# Tuning a minibinder against Eggerthella HypA

Target, the hydrogenase maturation factor HypA from Eggerthella: MHEMALVHNVVEAVLEHAEDIGAKEVGAVLLTIGEGRDVVESFMQGLFAFLARGTVAERAKLVIRRVPYTVRCTCCGTVFPLNVRNASTWVCPHCAAERQYRLHAGMEFTIDRIQVVGDARLEQVG

Starting binder, 66 residues: QPFPRTLEELEAELARMSPAAQEARIREALASGYFDRHLEEAGGSGSHEDMQRLRMALLRRFMRRR

The predicted pose of the binder on its target:
Amino acid sequence: MHEMALVHNVVEAVLEHAEDIGAKEVGAVLLTIGEGRDVVESFMQGLFAFLARGTVAERAKLVIRRVPYTVRCTCCGTVFPLNVRNASTWVCPHCAAERQYRLHAGMEFTIDRIQVVGDARLEQVG
Amino acid sequence: QPFPRTLEELEAELARMSPAAQEARIREALASGYFDRHLEEAGGSGSHEDMQRLRMALLRRFMRRR
């Protein structure tokens, strides 16, 4: 149930922010989600709307940006994409080191921005 | 296809489906307000925290098999 818990946390953070700035309606929530996060994007909007029912965020749209799953070679520093389901990608394309890397990007789950309706001021939440 | 009248009937419907079909059906239920209507009919009214607990409990019932 990864999506459910994640979206629940997003709803609570959005509502806390909306209360802090006195927003009357949230129009959009901009999210960055790494491709290494095992989530189904098609569920995210429906879950958000359901969990935000009766709040100032109930009609907010989720705008999701995905970040590729990439690693950094610990031998030469090259950043390269990696598919955990395809072992041929576990080799550094620059120096041929096998399985010698650490996460570079692709595990993010962050709220980048919360956009309010009818308010000229927008505040980034990150 | 219309949704069954009870949550138990929806569970029975889902049990006869492939995992991919189950996922699609649950997405339809979320989008159509099916779960919202069941919570309203059960007299769902209370604090935000109470309603969140009810919504999360309902989701756990249908999404645990993913």

The site was mostly helical, with a hydrophobic patch of target M4, F43, L47, F50 and L51 bordered by polar E3, H8, E12, S42 and R53. Binder helix 2 lay over F43, helix 3 met F50 and R53, and helix 4 crossed L51 and M4 before ending in a short tail.

Nothing was assayed: the structures and all effects on binding were predicted by a model. Each mutant was compared with the reference, meaning the best design up to that point.

## The tail and helices 2 and 3

R64->S, in the binder's tail, sharply reduced predicted binding. R64 had only grazed target M1, and the mutant could not be placed reliably on the target, so the contacts did not explain the loss.

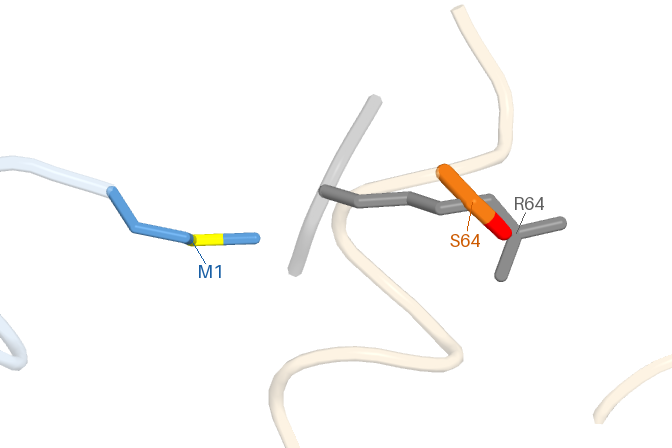
R64->S overlaid on the reference pose near target M1, with the old side chain gray, the new one orange and target residues blue. Here and below, any dashes link polar atoms that lie close in one sampled model; some don't hold up in repeat predictions, and the text doesn't count them.

E23->F in helix 2, L58->A in helix 4 and R66->Q in the tail were together expected to reduce affinity greatly. E23 and R66 had rested on target F43, R66 had formed a salt bridge with target E3, and L58 had brushed target F50. No dependable complex emerged. Glutamine cannot keep a salt bridge, but any of the swaps could have contributed.

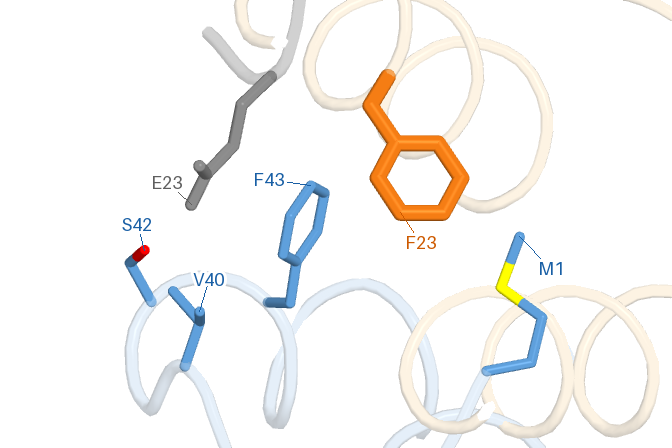
E23->F overlaid on the reference pose, with target M1, V40, S42 and F43.

With D36->E in helix 3, predicted binding fell steeply. D36 had leaned on target F50 and formed a salt bridge with target R53. The mutant's placement was uncertain, but since the charge was retained, the extra methylene may have fitted poorly.

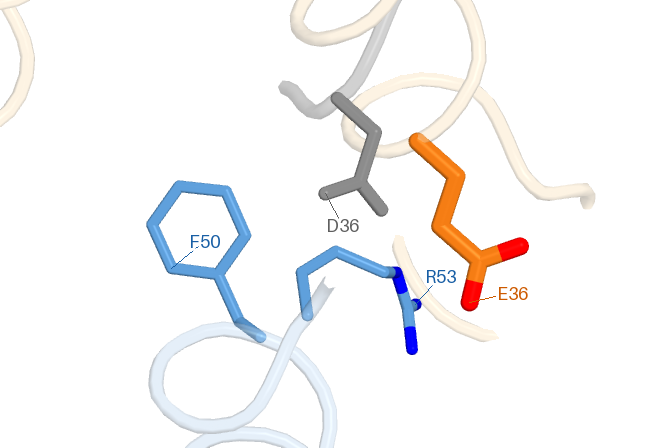
D36->E overlaid on the reference pose, beside target F50 and R53.

E23->Q in helix 2 improved predicted binding, and this mutant became the reference. Glutamine lay against target F43 just as glutamate had. Elsewhere, binder Q52 lost its packing with target H8, and binder R66 with F43, so the contacts offered no clear reason for the gain.

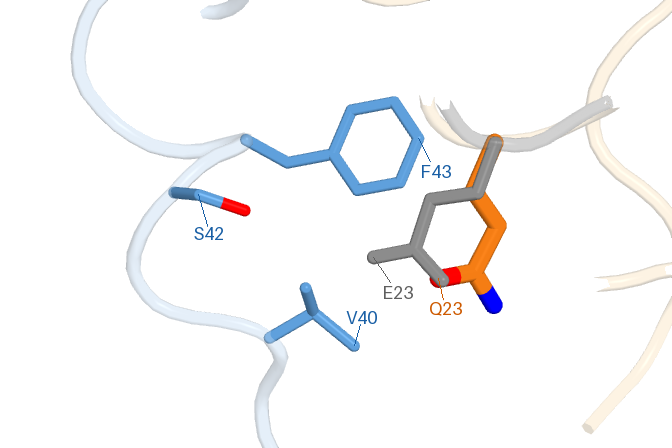
E23->Q with target V40, S42 and F43.

L10->F in helix 1, with Q23->D and R27->Q in helix 2, was expected to enhance affinity, and all three were carried forward. Position 10 had no lasting target contact in either form, and D23 stayed on target F43. Q27 kept the hydrogen bond to target S42 while its packing shifted from S42 to F43. Binder R66 regained F43 and added a backbone-to-backbone hydrogen bond with target H2. Fuller coverage of the F43 ring may have helped, though no swap was isolated. The return of an acid at 23 also cautioned against reading the previous gain as a need for neutrality.

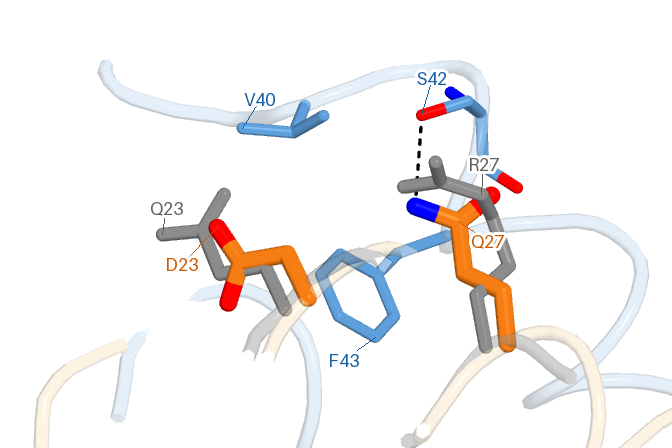
R27->Q and Q23->D with target V40, S42 and F43.

## Helix 4 and the surface around target F50 and L51

F62->W in helix 4 strongly reduced predicted binding. F62 had made no persistent target contact, and the mutant had no trustworthy pose, so contacts gave no explanation. The larger ring might have disturbed the binder's own packing.

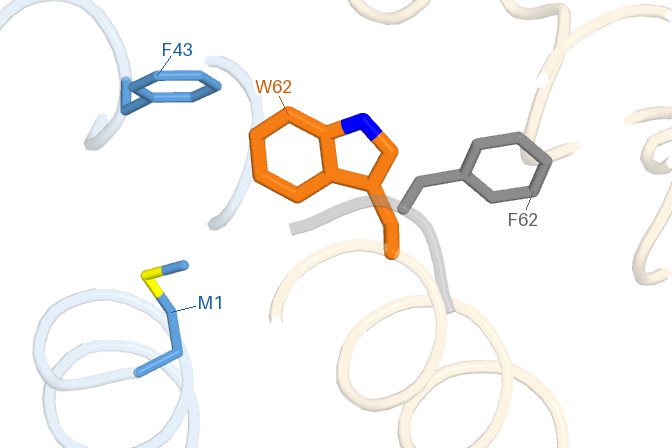
F62->W overlaid on the reference pose, near target M1 and F43.

Combining D23->Q, F35->L and Q52->H, across helices 2 to 4, was expected to reduce affinity markedly. Q23 still met target F43, and L35 target F50. H52 kept glutamine's hydrogen bonds to target E12 and the L51 backbone, and also reached V11. However, hydrogen bonds vanished from binder H48 to target E12, R55 to the target R53 backbone, and R66 to target H2. R55 also sat close to the like charge of R53. These indirect changes may have mattered.

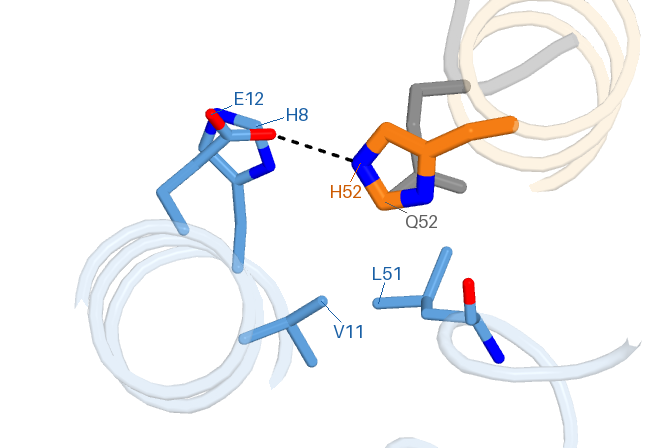
Q52->H with target H8, V11, E12 and L51.

Predicted binding was much reduced by I26->V in helix 2 plus Q52->A and R60->Y in helix 4. Y60 preserved the contact with target M4, but the shorter V26 scarcely reached target F43, and A52 lost both of glutamine's hydrogen bonds. Binder R55 again traded its bond to the target R53 backbone for a close approach of positive charges. The blame could not be divided.

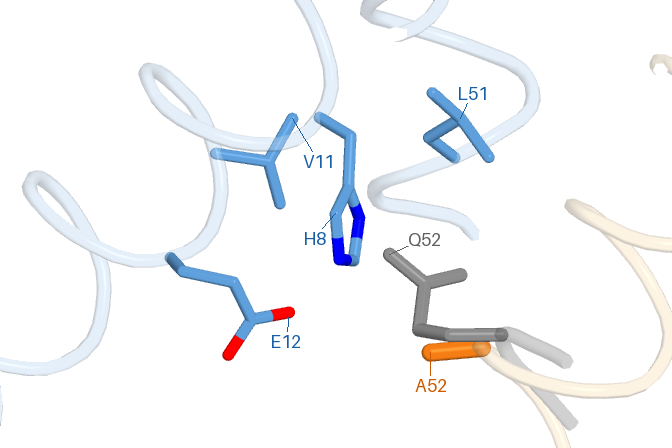
Q52->A with target H8, V11, E12 and L51.

The helix 3 swap D36->Y reduced predicted binding. Tyrosine still touched target R53 but gave up the salt bridge and the F50 contact, while binder H48 came off target L15. Taken with D36->E, this suggested that both short length and negative charge suited the position.

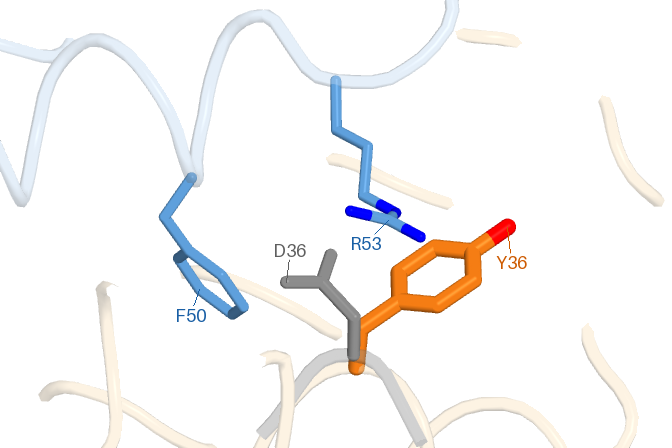
D36->Y beside target F50 and R53.

Q52->F in helix 4 was expected to reduce affinity substantially. The ring lay against target H8, V11 and L51 but could not replace the amide's hydrogen bonds. Binder H48 lost target E12 and L15, and R55 lost its bond to the target R53 backbone. Hydrophobic contact was apparently a poor exchange for that polar network.

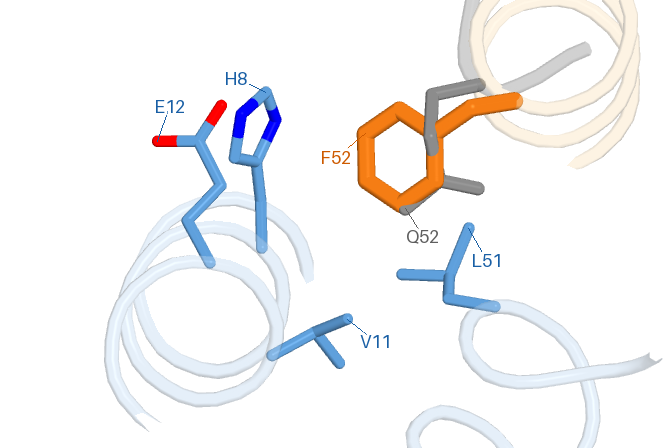
Q52->F with target H8, V11, E12 and L51.

## Across the hydrophobic patch

For Q27->R in helix 2, L59->F in helix 4 and M63->F in the tail, predicted binding dropped far below the reference. Q27 had bonded to target S42, L59 had nestled among target M4, L47, F50 and L51, and M63 had covered F43 and L47. No convincing pose remained, perhaps because two rigid rings overfilled the middle of the interface.

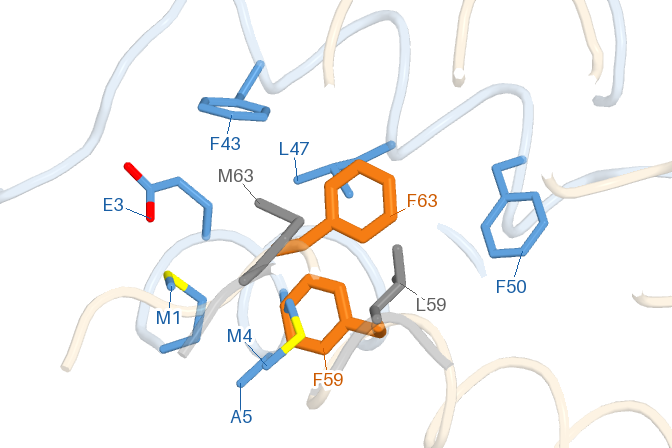
L59->F and M63->F overlaid on the reference pose, with target residues including M4, F43, L47 and F50.

Q27->S, D36->N and R55->E, one each in helices 2 to 4, greatly reduced predicted binding and left the pose unresolved. R55 had donated hydrogen bonds to the backbone of target F50 and R53, which a carboxylate cannot do. Neutralizing D36 also ruled out its salt bridge, and serine might have fallen short of target S42.

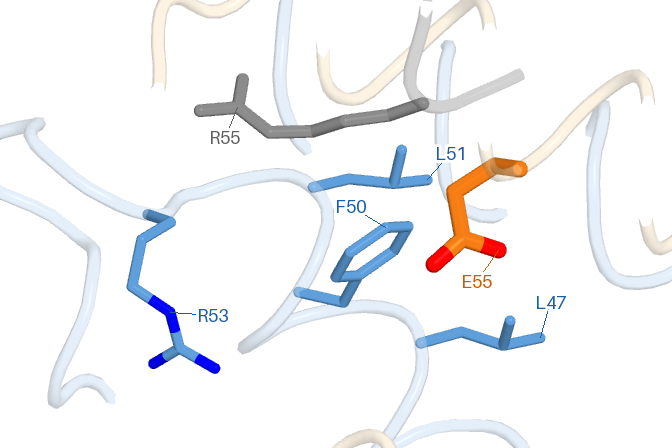
R55->E overlaid on the reference pose, with target L47, F50, L51 and R53.

R55->P in helix 4, with M63->A and R65->K in the tail, was expected to reduce affinity severely. The mutant could not be positioned with confidence. Proline removed arginine's hydrogen-bonding group and may have distorted the helix, while alanine lacked methionine's reach toward target F43 and L47. R65 had held no regular target contact.

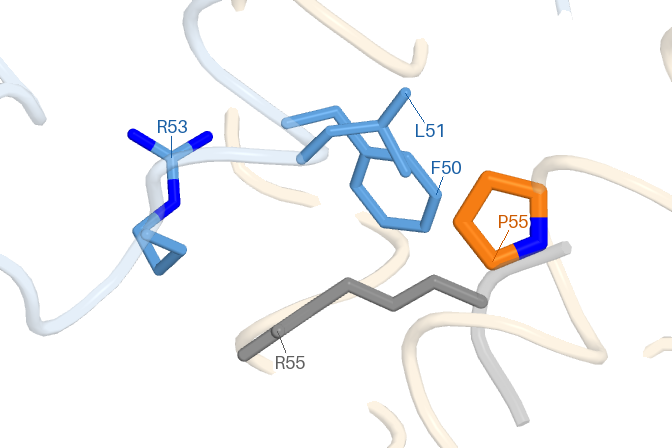
R55->P overlaid on the reference pose, with target F50, L51 and R53.

L30->I in helix 2, Q52->H in helix 4 and R65->P in the tail brought a large reduction in predicted binding. The beta-branched I30 retained target F43, G46 and F50 but lost L47. H52 bonded to the target L51 backbone but not E12, and P65 only skimmed target M1. Binder I26, L39 and H48 also lost contacts, suggesting a looser fit overall.

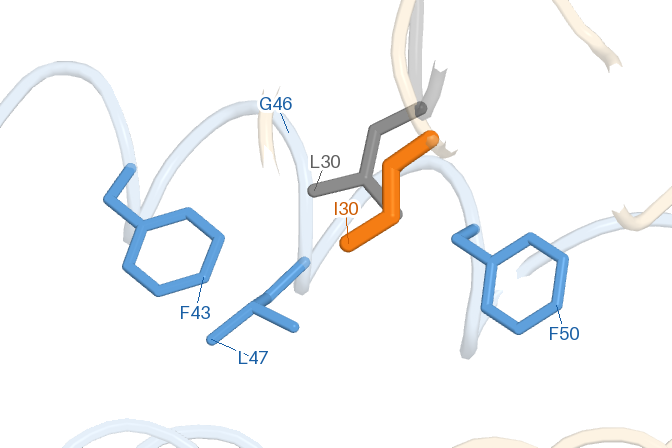
L30->I with target F43, G46, L47 and F50.

On its own, F35->L in helix 3 reduced predicted binding. Leucine still contacted target F50, but binder H48 and Q52 lost their packing against target L15 and L51, respectively. The aromatic ring may have helped seat neighboring helix 4.

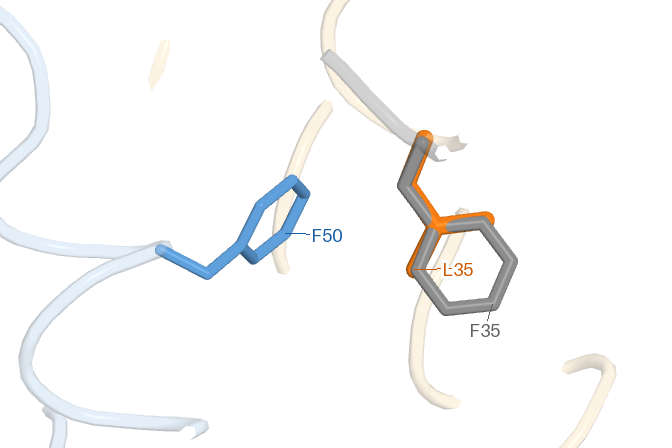
F35->L beside target F50.

## The rim of the site

D23->V in helix 2, F35->V in helix 3 and R66->K in the tail were expected to reduce affinity. The valines kept their respective partners, target F43 and F50. Lysine, though still positive, held none of arginine's contacts with target H2, E3 and F43, and binder L30 came away from F43, G46 and L47. Either set of losses could have contributed.

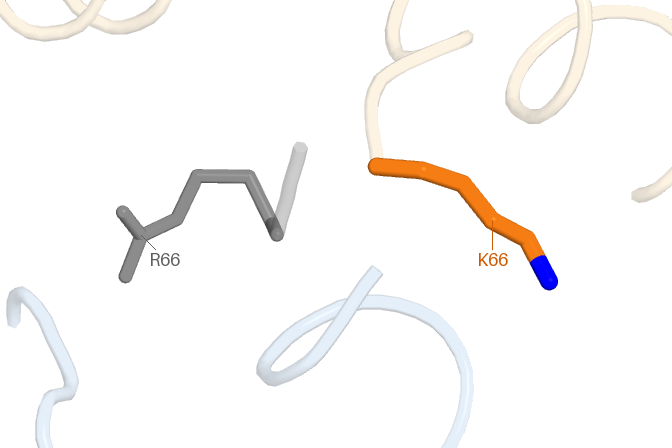
R66->K with the old binder overlaid on the new pose and no target residue close enough to draw.

With Q22->R and D23->S in helix 2 and R55->L in helix 4, predicted binding was heavily reduced, and the binder adopted a different pose. Position 22 remained without a stable target contact, and S23 lost target F43. L55 touched target M4 instead of F50, L51 and R53, consistent with arginine having helped set the orientation, although that swap was not isolated.

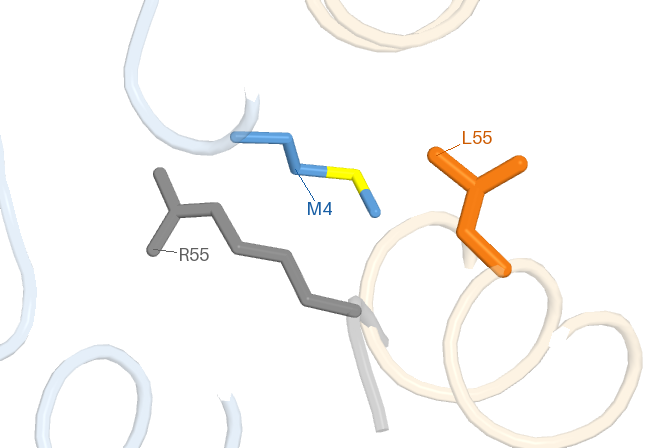
R55->L near target M4, with the old binder overlaid on the new pose.

Q52->H alone, in helix 4, was expected to reduce affinity sharply. Histidine packed against and hydrogen-bonded to target H8 in place of E12 and L51, and binder R55 lost its bond to the target R53 backbone. This swap may therefore have contributed to the losses in both earlier mutants containing it. Its partners varied, but the surrounding hydrogen-bond network never survived intact.

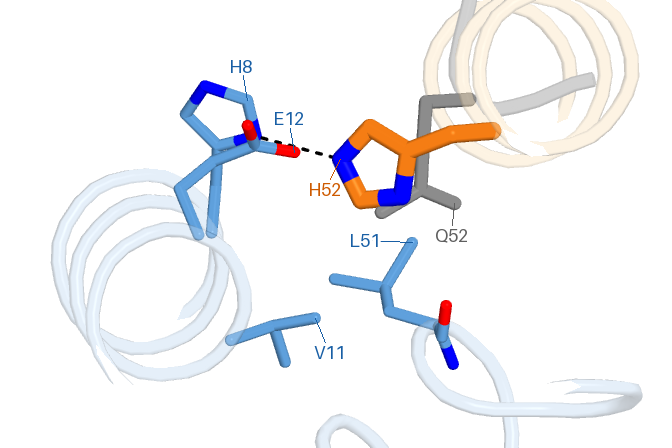
Q52->H with target H8, V11, E12 and L51.

## The interface as a whole

The best design carried L10->F, E23->D (by way of Q) and R27->Q. Its predicted binding was greatly improved over the start, and its interface was modelled with confidence.

Final sequence: QPFPRTLEEFEAELARMSPAAQDARIQEALASGYFDRHLEEAGGSGSHEDMQRLRMALLRRFMRRR

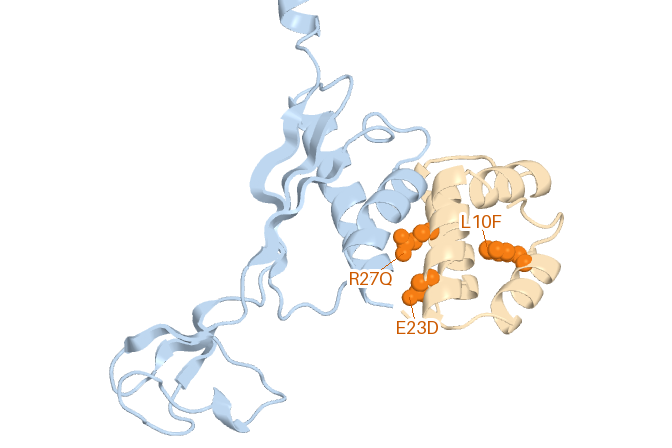
The whole final complex, with the target pale blue, the binder pale orange and side chains that differ from the start as orange spheres.

The predictions favored a binder with aliphatic L30, M56, L59 and M63 over the hydrophobic patch, I26 on target F43, and aromatic F35 alongside L39 on target F50. Beside target S42 and F43, they favored polar D23 and Q27, which arrived together with F10.

Around that core, the single swaps pointed to a short acid at binder position 36 for target R53, and to glutamine at 52 bridging target E12 and the L51 backbone. Combined mutants gave less direct support for arginine at 55, bonding to the target backbone, and at 66, pairing with target E3.

The predictions argued against adding bulk to the core, trading hydrogen-bonding groups for hydrophobic ones, and assuming that conservative swaps were safe. They also favored retaining binder F62 and R64, despite how little either touched the target.